# Engineering a nanobody against a Bdellovibrio coiled-coil protein

The target is a coiled coil domain-containing protein from Bdellovibrio, or possibly one domain of it. Its binding site is largely helical, with aromatic and aliphatic side chains lying among charged ones.

Target sequence: MKQILLSILLCFSLTAFATTKEEVQQKTSEAASAAAEYSKEQKEQFQKDMDAKLSSLKQEIADLKKSASEKTGEAQKEMKEKIKSLEAQQAELKKDLARLKKSSGKAWTEMKAGMSKAWDVLSQSYAKAKEEFKESK

Starting nanobody (VHH): EVQLVESGGGLVQPGRSLTLSCAASGFVFFFGVAGWYRQAPGKQRELVAAIDNDRTNYADSVKGRFTISRDNAKNSIYLQMNSLRPEDTALYYCAANRGFDSGGQDYWGQGTQVTVSS

Predicted starting complex, target first:
């Protein structure tokens, strides 16, 4: 319960669709059609959000790579190896996003959940790497 | 380790403005959802404003008076508070989450006090 308010807020995509929830509940036949459209809007919003975050991460990794080129020796080698891993993970998640855009129904829901978890891990890995590289300067 | 450090709180007169800042280390604000919460004495902690990508959300009580923003280069978020009222008196917390879903770990700052009084 201590984290309920932040968790509710941090599901911003669900909040953005709150008004469509009321539209869905008005009529049985309109509700079925509106529910399909509501799901479509949720899909499009997640895809836009993930694409934006992946693009931003790609730029952040490129900046980190530039910083690594300014170091020498074992520190540079260690940074390059971690950067290569981050690049591979970012590229893999971008491929998964392309597959997600072609999926629907239960497959889409399962892929979305997996991608959300992968993003959490990837973003944490980047943040940790960035801090470690600051310390090795 | 994730650290969120707020600053900019203080004592101000009603009708004046104040800007809160929150700088992050170990967390990148653009990669998640971030925001400001407040807690007045004897009240529950409540959402004030949040930002995710280019979308913002505000509590009804502050809409039109407060503005959340993010500076990716400084890895910081801000809360511009205009037309302050005594009811805005509270401890303001910076908060963040890495996940798209609400199931990720939440991070909190220690808070900065805002007191609006004549």

None of these nanobodies has been made or assayed, so all structures and outcomes are predictions. Numbering is sequential along each chain rather than by an antibody scheme.

Initially, binder F31 in CDR1 and F100 in CDR3 both lie against target W119. Binder D52, R55 and D101 form salt bridges with target K53, D49 and K112, respectively. Each variant carries substitutions in the binder and is compared with its parent, the best design so far, called the reference.

## R to Q at position 98

With glutamine in place, predicted binding is about the same as for the reference. This CDR3 residue trades packing against target Q124 for a backbone hydrogen bond to target W119, suggesting that its positive charge is dispensable. The reference keeps arginine.

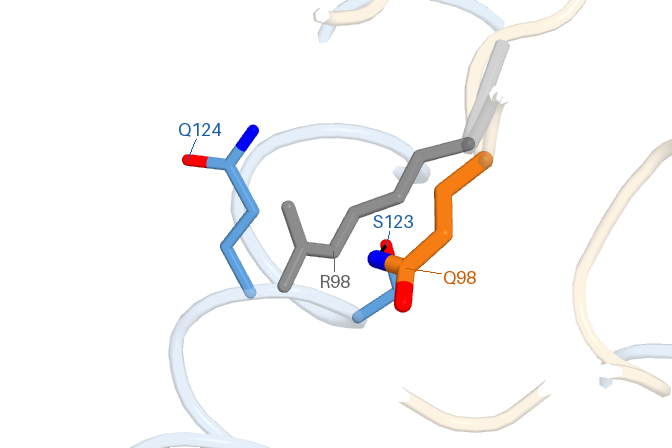
R to Q at position 98 near target S123 and Q124, with the old binder overlaid on the new pose, the old side chain gray, the new one orange and target residues blue. In every panel, a dashed line is a polar contact in that particular model; only those that persist from model to model count as bonds in the text.

## R to G at position 55

All told, the glycine variant is predicted to bind more weakly. R55 in CDR2 rests against target Q45 and pairs with target D49, whereas the variant yields no reliable pose. Losing the salt bridge and loosening the backbone may both contribute.

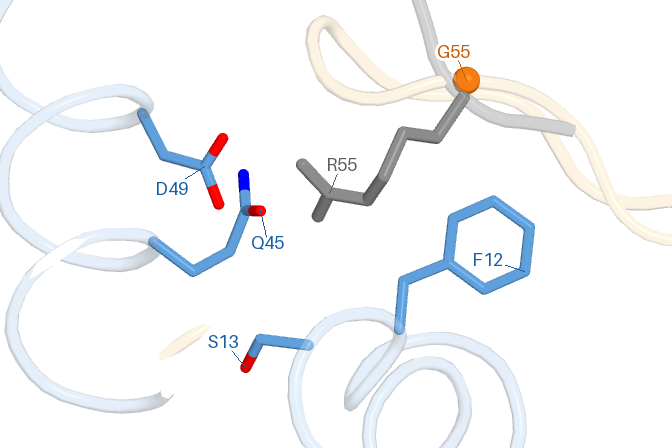
R to G at position 55, overlaid on the earlier pose, with target F12, S13, Q45 and D49.

## F to V at position 27

With valine here, the modelled association seems to deteriorate. F27 in CDR1 has no consistent target contact, and the variant cannot be placed with confidence. Contacts do not explain the loss, though the ring may support the loop's shape.

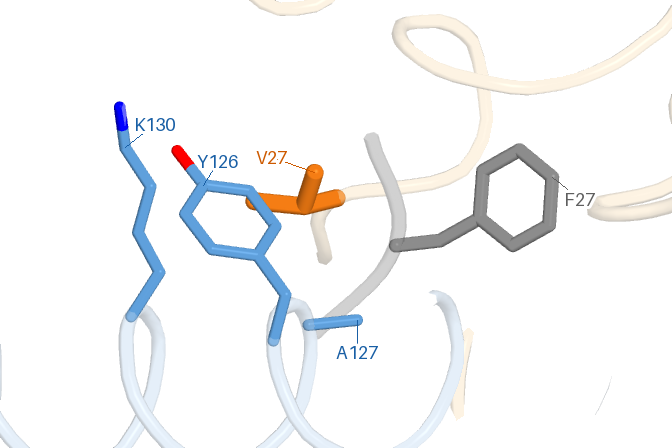
F to V at position 27, with target Y126, A127 and K130.

## R to I at position 98

Modelling isoleucine suggests unchanged binding. It only grazes target Q124, where arginine packs, but the backbone of binder F100 gains a hydrogen bond to target D120, perhaps in compensation. The starting design remains the reference.

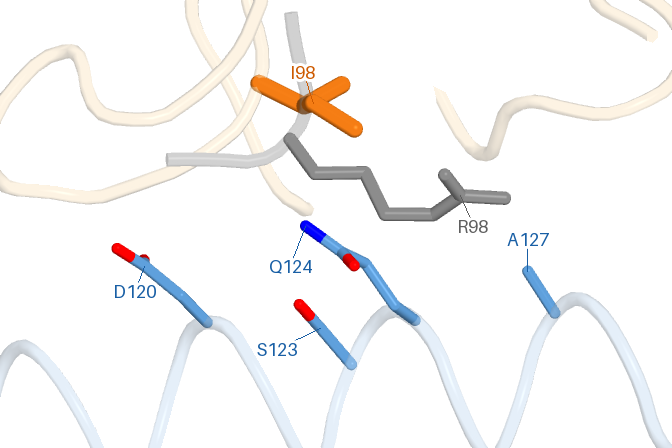
R to I at position 98, with target D120, S123, Q124 and A127.

## F to V at position 30

With valine in place, predicted binding is far stronger, and this variant becomes the reference. V30 gives up the ring's contact with target A52 but retains packing on target S56 and the backbone hydrogen bond to target K53.

As the pose shifts, binder V28 meets target A127, framework L47 meets target F12, and the backbone of binder G32 bonds to target K53. The smaller side chain plausibly lets more of the nanobody settle against the target.

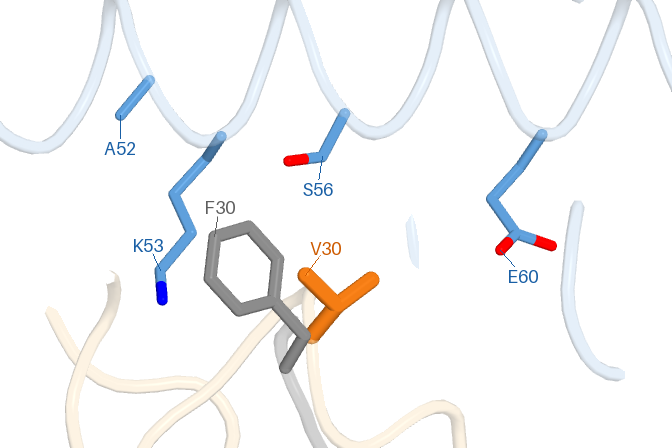
F to V at position 30, with target A52, K53, S56 and E60.

## G to A at position 32

Overall, the alanine variant is predicted to bind far more weakly. Glycine's backbone hydrogen bond to target K53 gives way to a marginal contact. Although new contacts form elsewhere, binder F31 loses its backbone bond to target W119, and binder L47 leaves target F12. The added methyl group may fit poorly in this version of CDR1.

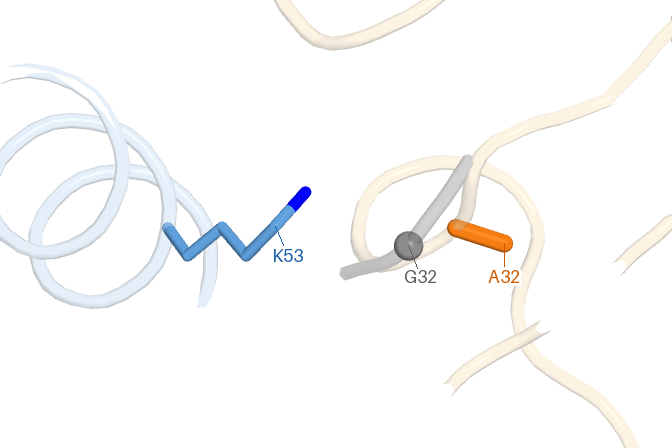
G to A at position 32, with target K53.

## V to E at position 33

With glutamate, the computed association appears to weaken. V33 packs against target F12, while E33 finds no lasting partner, and the contacts gained by binder V28 and L47 disappear. A carboxylate is probably ill suited to this nonpolar neighbourhood.

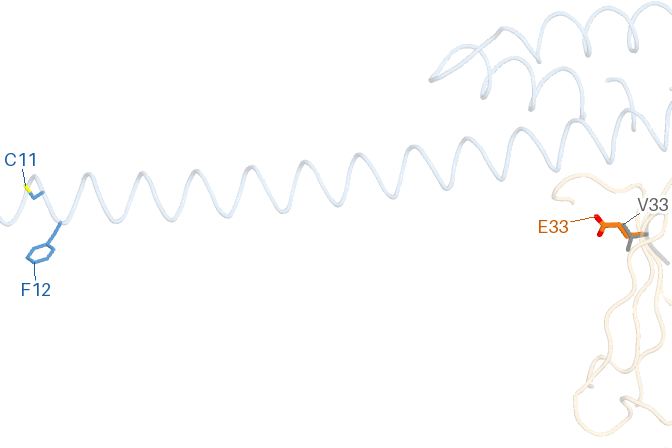
V to E at position 33, with target C11 and F12.

## F to L at position 31 and G to A at position 32

Modelling this pair suggests better binding, and both substitutions enter the reference. L31 preserves packing on target S56, L57, W119 and Y126, but lacks phenylalanine's contacts with target E60 and S123 and its backbone bond to W119. A32 retains the backbone bond to target K53.

Alanine alone is strongly unfavorable, so its effect depends on its neighbour. Leucine may leave the loop room to accommodate the methyl group, although leucine without alanine is untested.

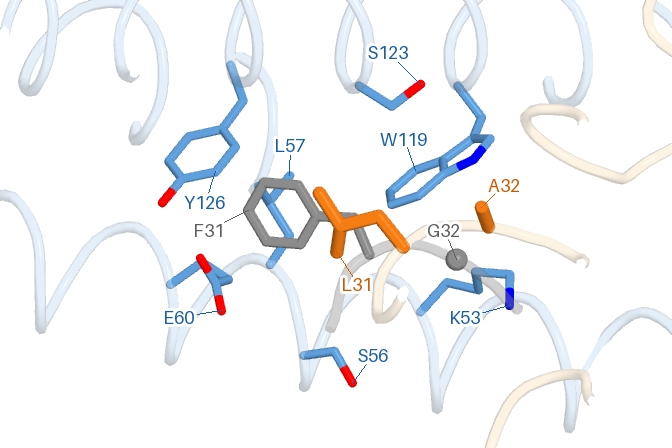
F to L at position 31 and G to A at position 32, with target K53, S56, L57, W119 and Y126.

## V to Y at position 33

With tyrosine in place, predicted binding is weaker than for the reference. V33 now has no stable target contact, and Y33 merely brushes target K53, while binder A32 loses its backbone bond to that lysine. The bulky ring may displace the loop.

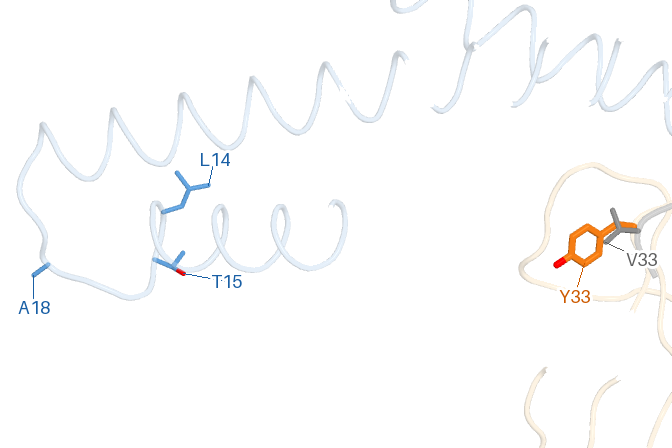
V to Y at position 33, with target L14, T15 and A18.

## N to L at position 53

On balance, the leucine variant is expected to bind more weakly. Binder N53 touches target A52 and hydrogen-bonds to target K53. Leucine packs against both and against target D49, but its side chain cannot hydrogen-bond, a likely drawback between charged residues.

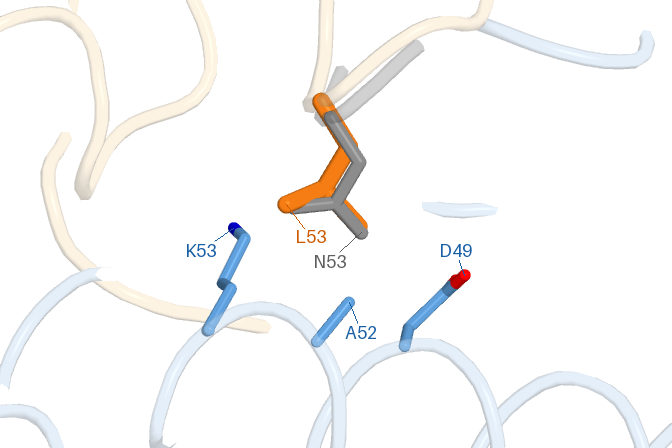
N to L at position 53, with target D49, A52 and K53.

## Y to R at position 58

With arginine, the predicted association seems to hold. Neither side chain engages the target consistently, which may explain why this CDR2 position tolerates such different chemistry. The reference retains tyrosine.

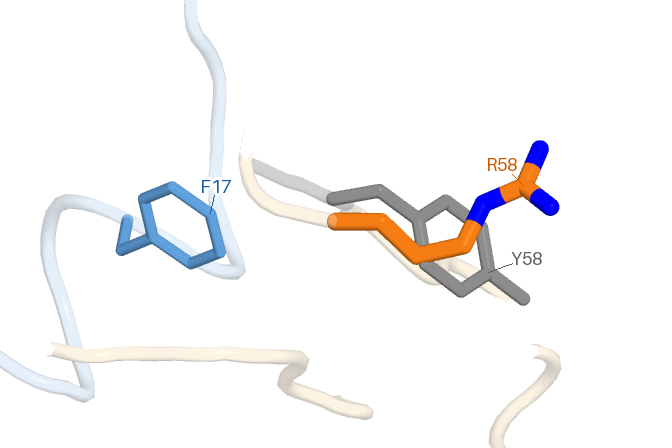
Y to R at position 58, with target F17.

## R to Y at position 98

The prediction for tyrosine points to better binding, making this the new reference. Y98 keeps arginine's current backbone bond to target W119 and packing on target S123 and Q124, and adds target D120. Its rigid ring may cover the helix better than a flexible chain does.

In the shifted pose, binder L31 gains a backbone bond to target W119 and binder N53 bonds to the backbone of target D49. Binder A32 and N53 lose their bonds to target K53.

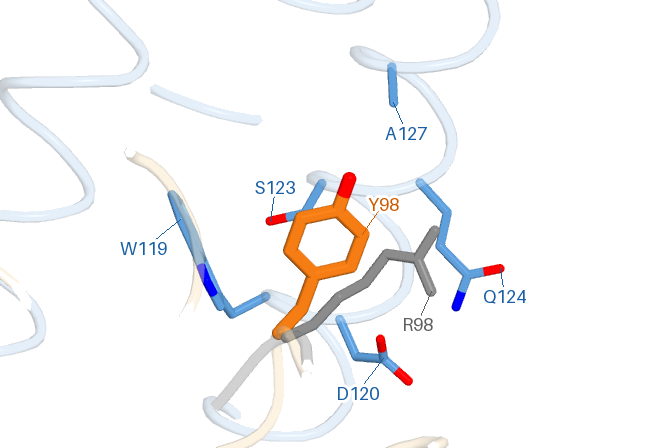
R to Y at position 98, with target W119, D120, S123 and Q124.

## R to G at position 55 and N to K at position 57

With both substitutions in place, predicted binding is weaker. In the reference, R55 contacts target Q45 and D49 and bonds to the backbone of target A18, while N57 packs against target F17 and bonds to its backbone. Afterwards, K57 rests on target L14, which G55 scarcely reaches. The result echoes the earlier loss of R55, but the two effects cannot be separated.

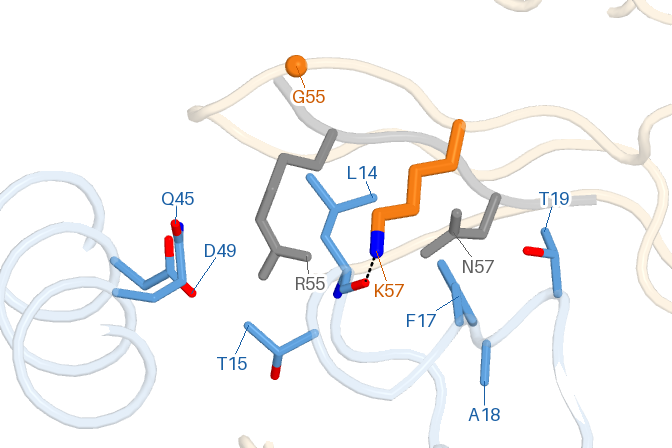
R to G at position 55 and N to K at position 57, with target L14, F17, A18, Q45 and D49.

## Y to I at position 98

All told, the isoleucine variant is predicted to bind far more weakly. Of tyrosine's contacts, only target Q124 remains, and binder L31 also loses its backbone bond to target W119. Isoleucine matches arginine in the starting design, but apparently cannot span the surface that tyrosine covers here.

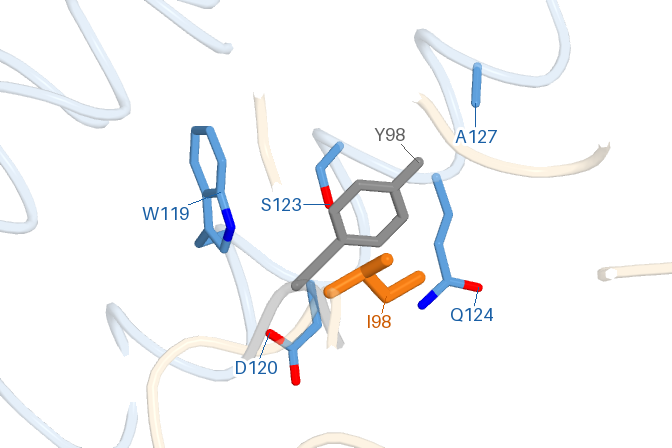
Y to I at position 98, with target W119, D120, S123 and Q124.

## G to K at position 104

With lysine, the modelled association appears unchanged, and the reference keeps glycine. G104 only skims target D120, and K104 has no persistent partner, as expected of a peripheral position. Binder G26 loses its backbone bond to target E131 without evident cost.

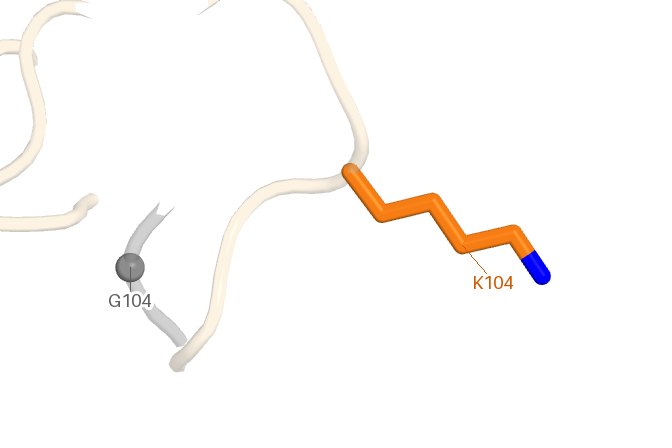
G to K at position 104, with the old binder overlaid on the new pose and no target residue near enough to draw.

## G to H at position 26 and V to Y at position 28

Modelling these substitutions suggests poorer binding. H26 packs against and hydrogen-bonds to target E131, replacing glycine's backbone bond. Y28 keeps target A127, exchanges target Y126 for K130, and also bonds to E131. Binder V30, however, leaves target S56, so the larger residues may together pull CDR1 from a better position.

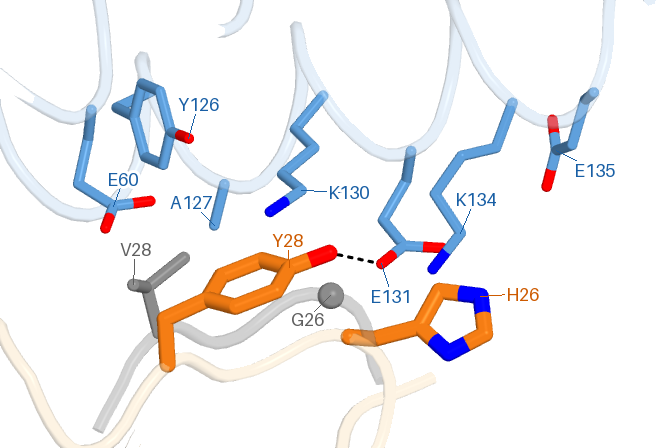
G to H at position 26 and V to Y at position 28, with target Y126, A127, K130 and E131.

## G to Q at position 35 and A to V at position 96

With this pair in place, computed binding is weaker than for the reference. Both original residues lightly touch target L14, and neither replacement holds a target contact. Added bulk may disturb the pose, but such faint contacts explain little.

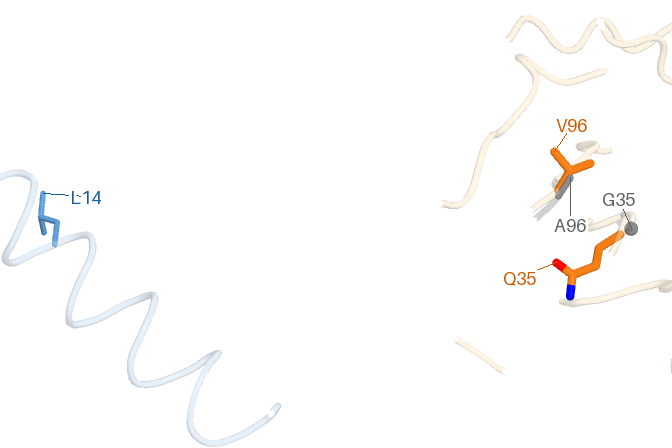
G to Q at position 35 and A to V at position 96, with target L14.

## F to I at position 27 and N to S at position 53

Taken as a whole, this variant is predicted to bind more weakly. I27 loses a glancing contact with target A127. S53 lacks asparagine's bond to the backbone of target D49 and hardly reaches target A52 and K53. Either substitution could be responsible.

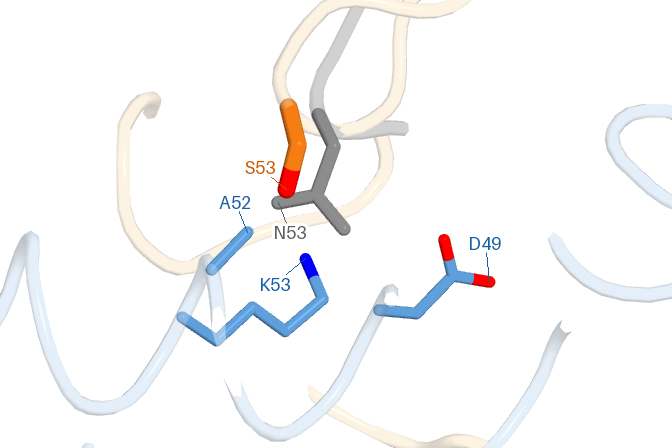
N to S at position 53, with target D49, A52 and K53.

## What the target asks of a binder

The best design carries F to V at position 30, F to L at position 31, G to A at position 32 and R to Y at position 98. It is predicted to bind far better than the starting nanobody, with a confidently modelled interface.

Final sequence: EVQLVESGGGLVQPGRSLTLSCAASGFVFVLAVAGWYRQAPGKQRELVAAIDNDRTNYADSVKGRFTISRDNAKNSIYLQMNSLRPEDTALYYCAANYGFDSGGQDYWGQGTQVTVSS

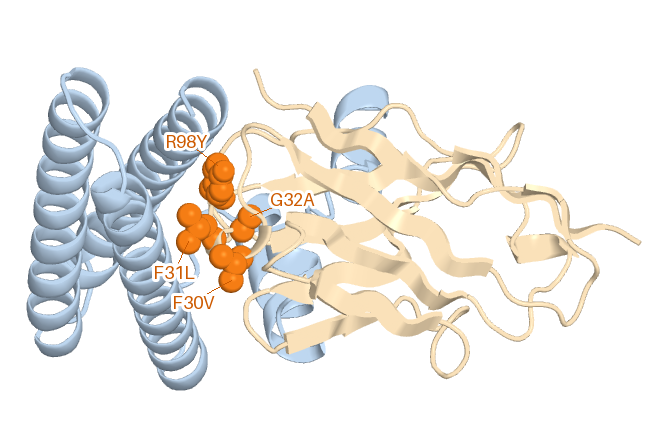
The final complex, with the target pale blue, the binder pale orange and side chains that differ from the start as orange spheres.

The predictions favor compact aliphatic residues at binder positions 30 and 31 against the helix bearing target S56, and tyrosine at 98 across target D120, S123 and Q124. Binder L31, Y98 and the unvaried F100 converge on target W119. A second nonpolar patch, including binder V33, Y37 and L47, covers target L14 and F17.

Around these patches, the favored design retains polar partners: binder N53 and R55 for target D49, and the unvaried D52 and D101 for target K53 and K112. In the binder, the predictions favor keeping F27 and R55, and argue against glutamate or tyrosine at 33, leucine at 53, isoleucine in place of Y98, and A32 beside F31. They also disfavor the paired enlargements tried at 26 and 28 and at 35 and 96, suggesting that a side chain must suit the fit of the whole loop as well as its own contacts.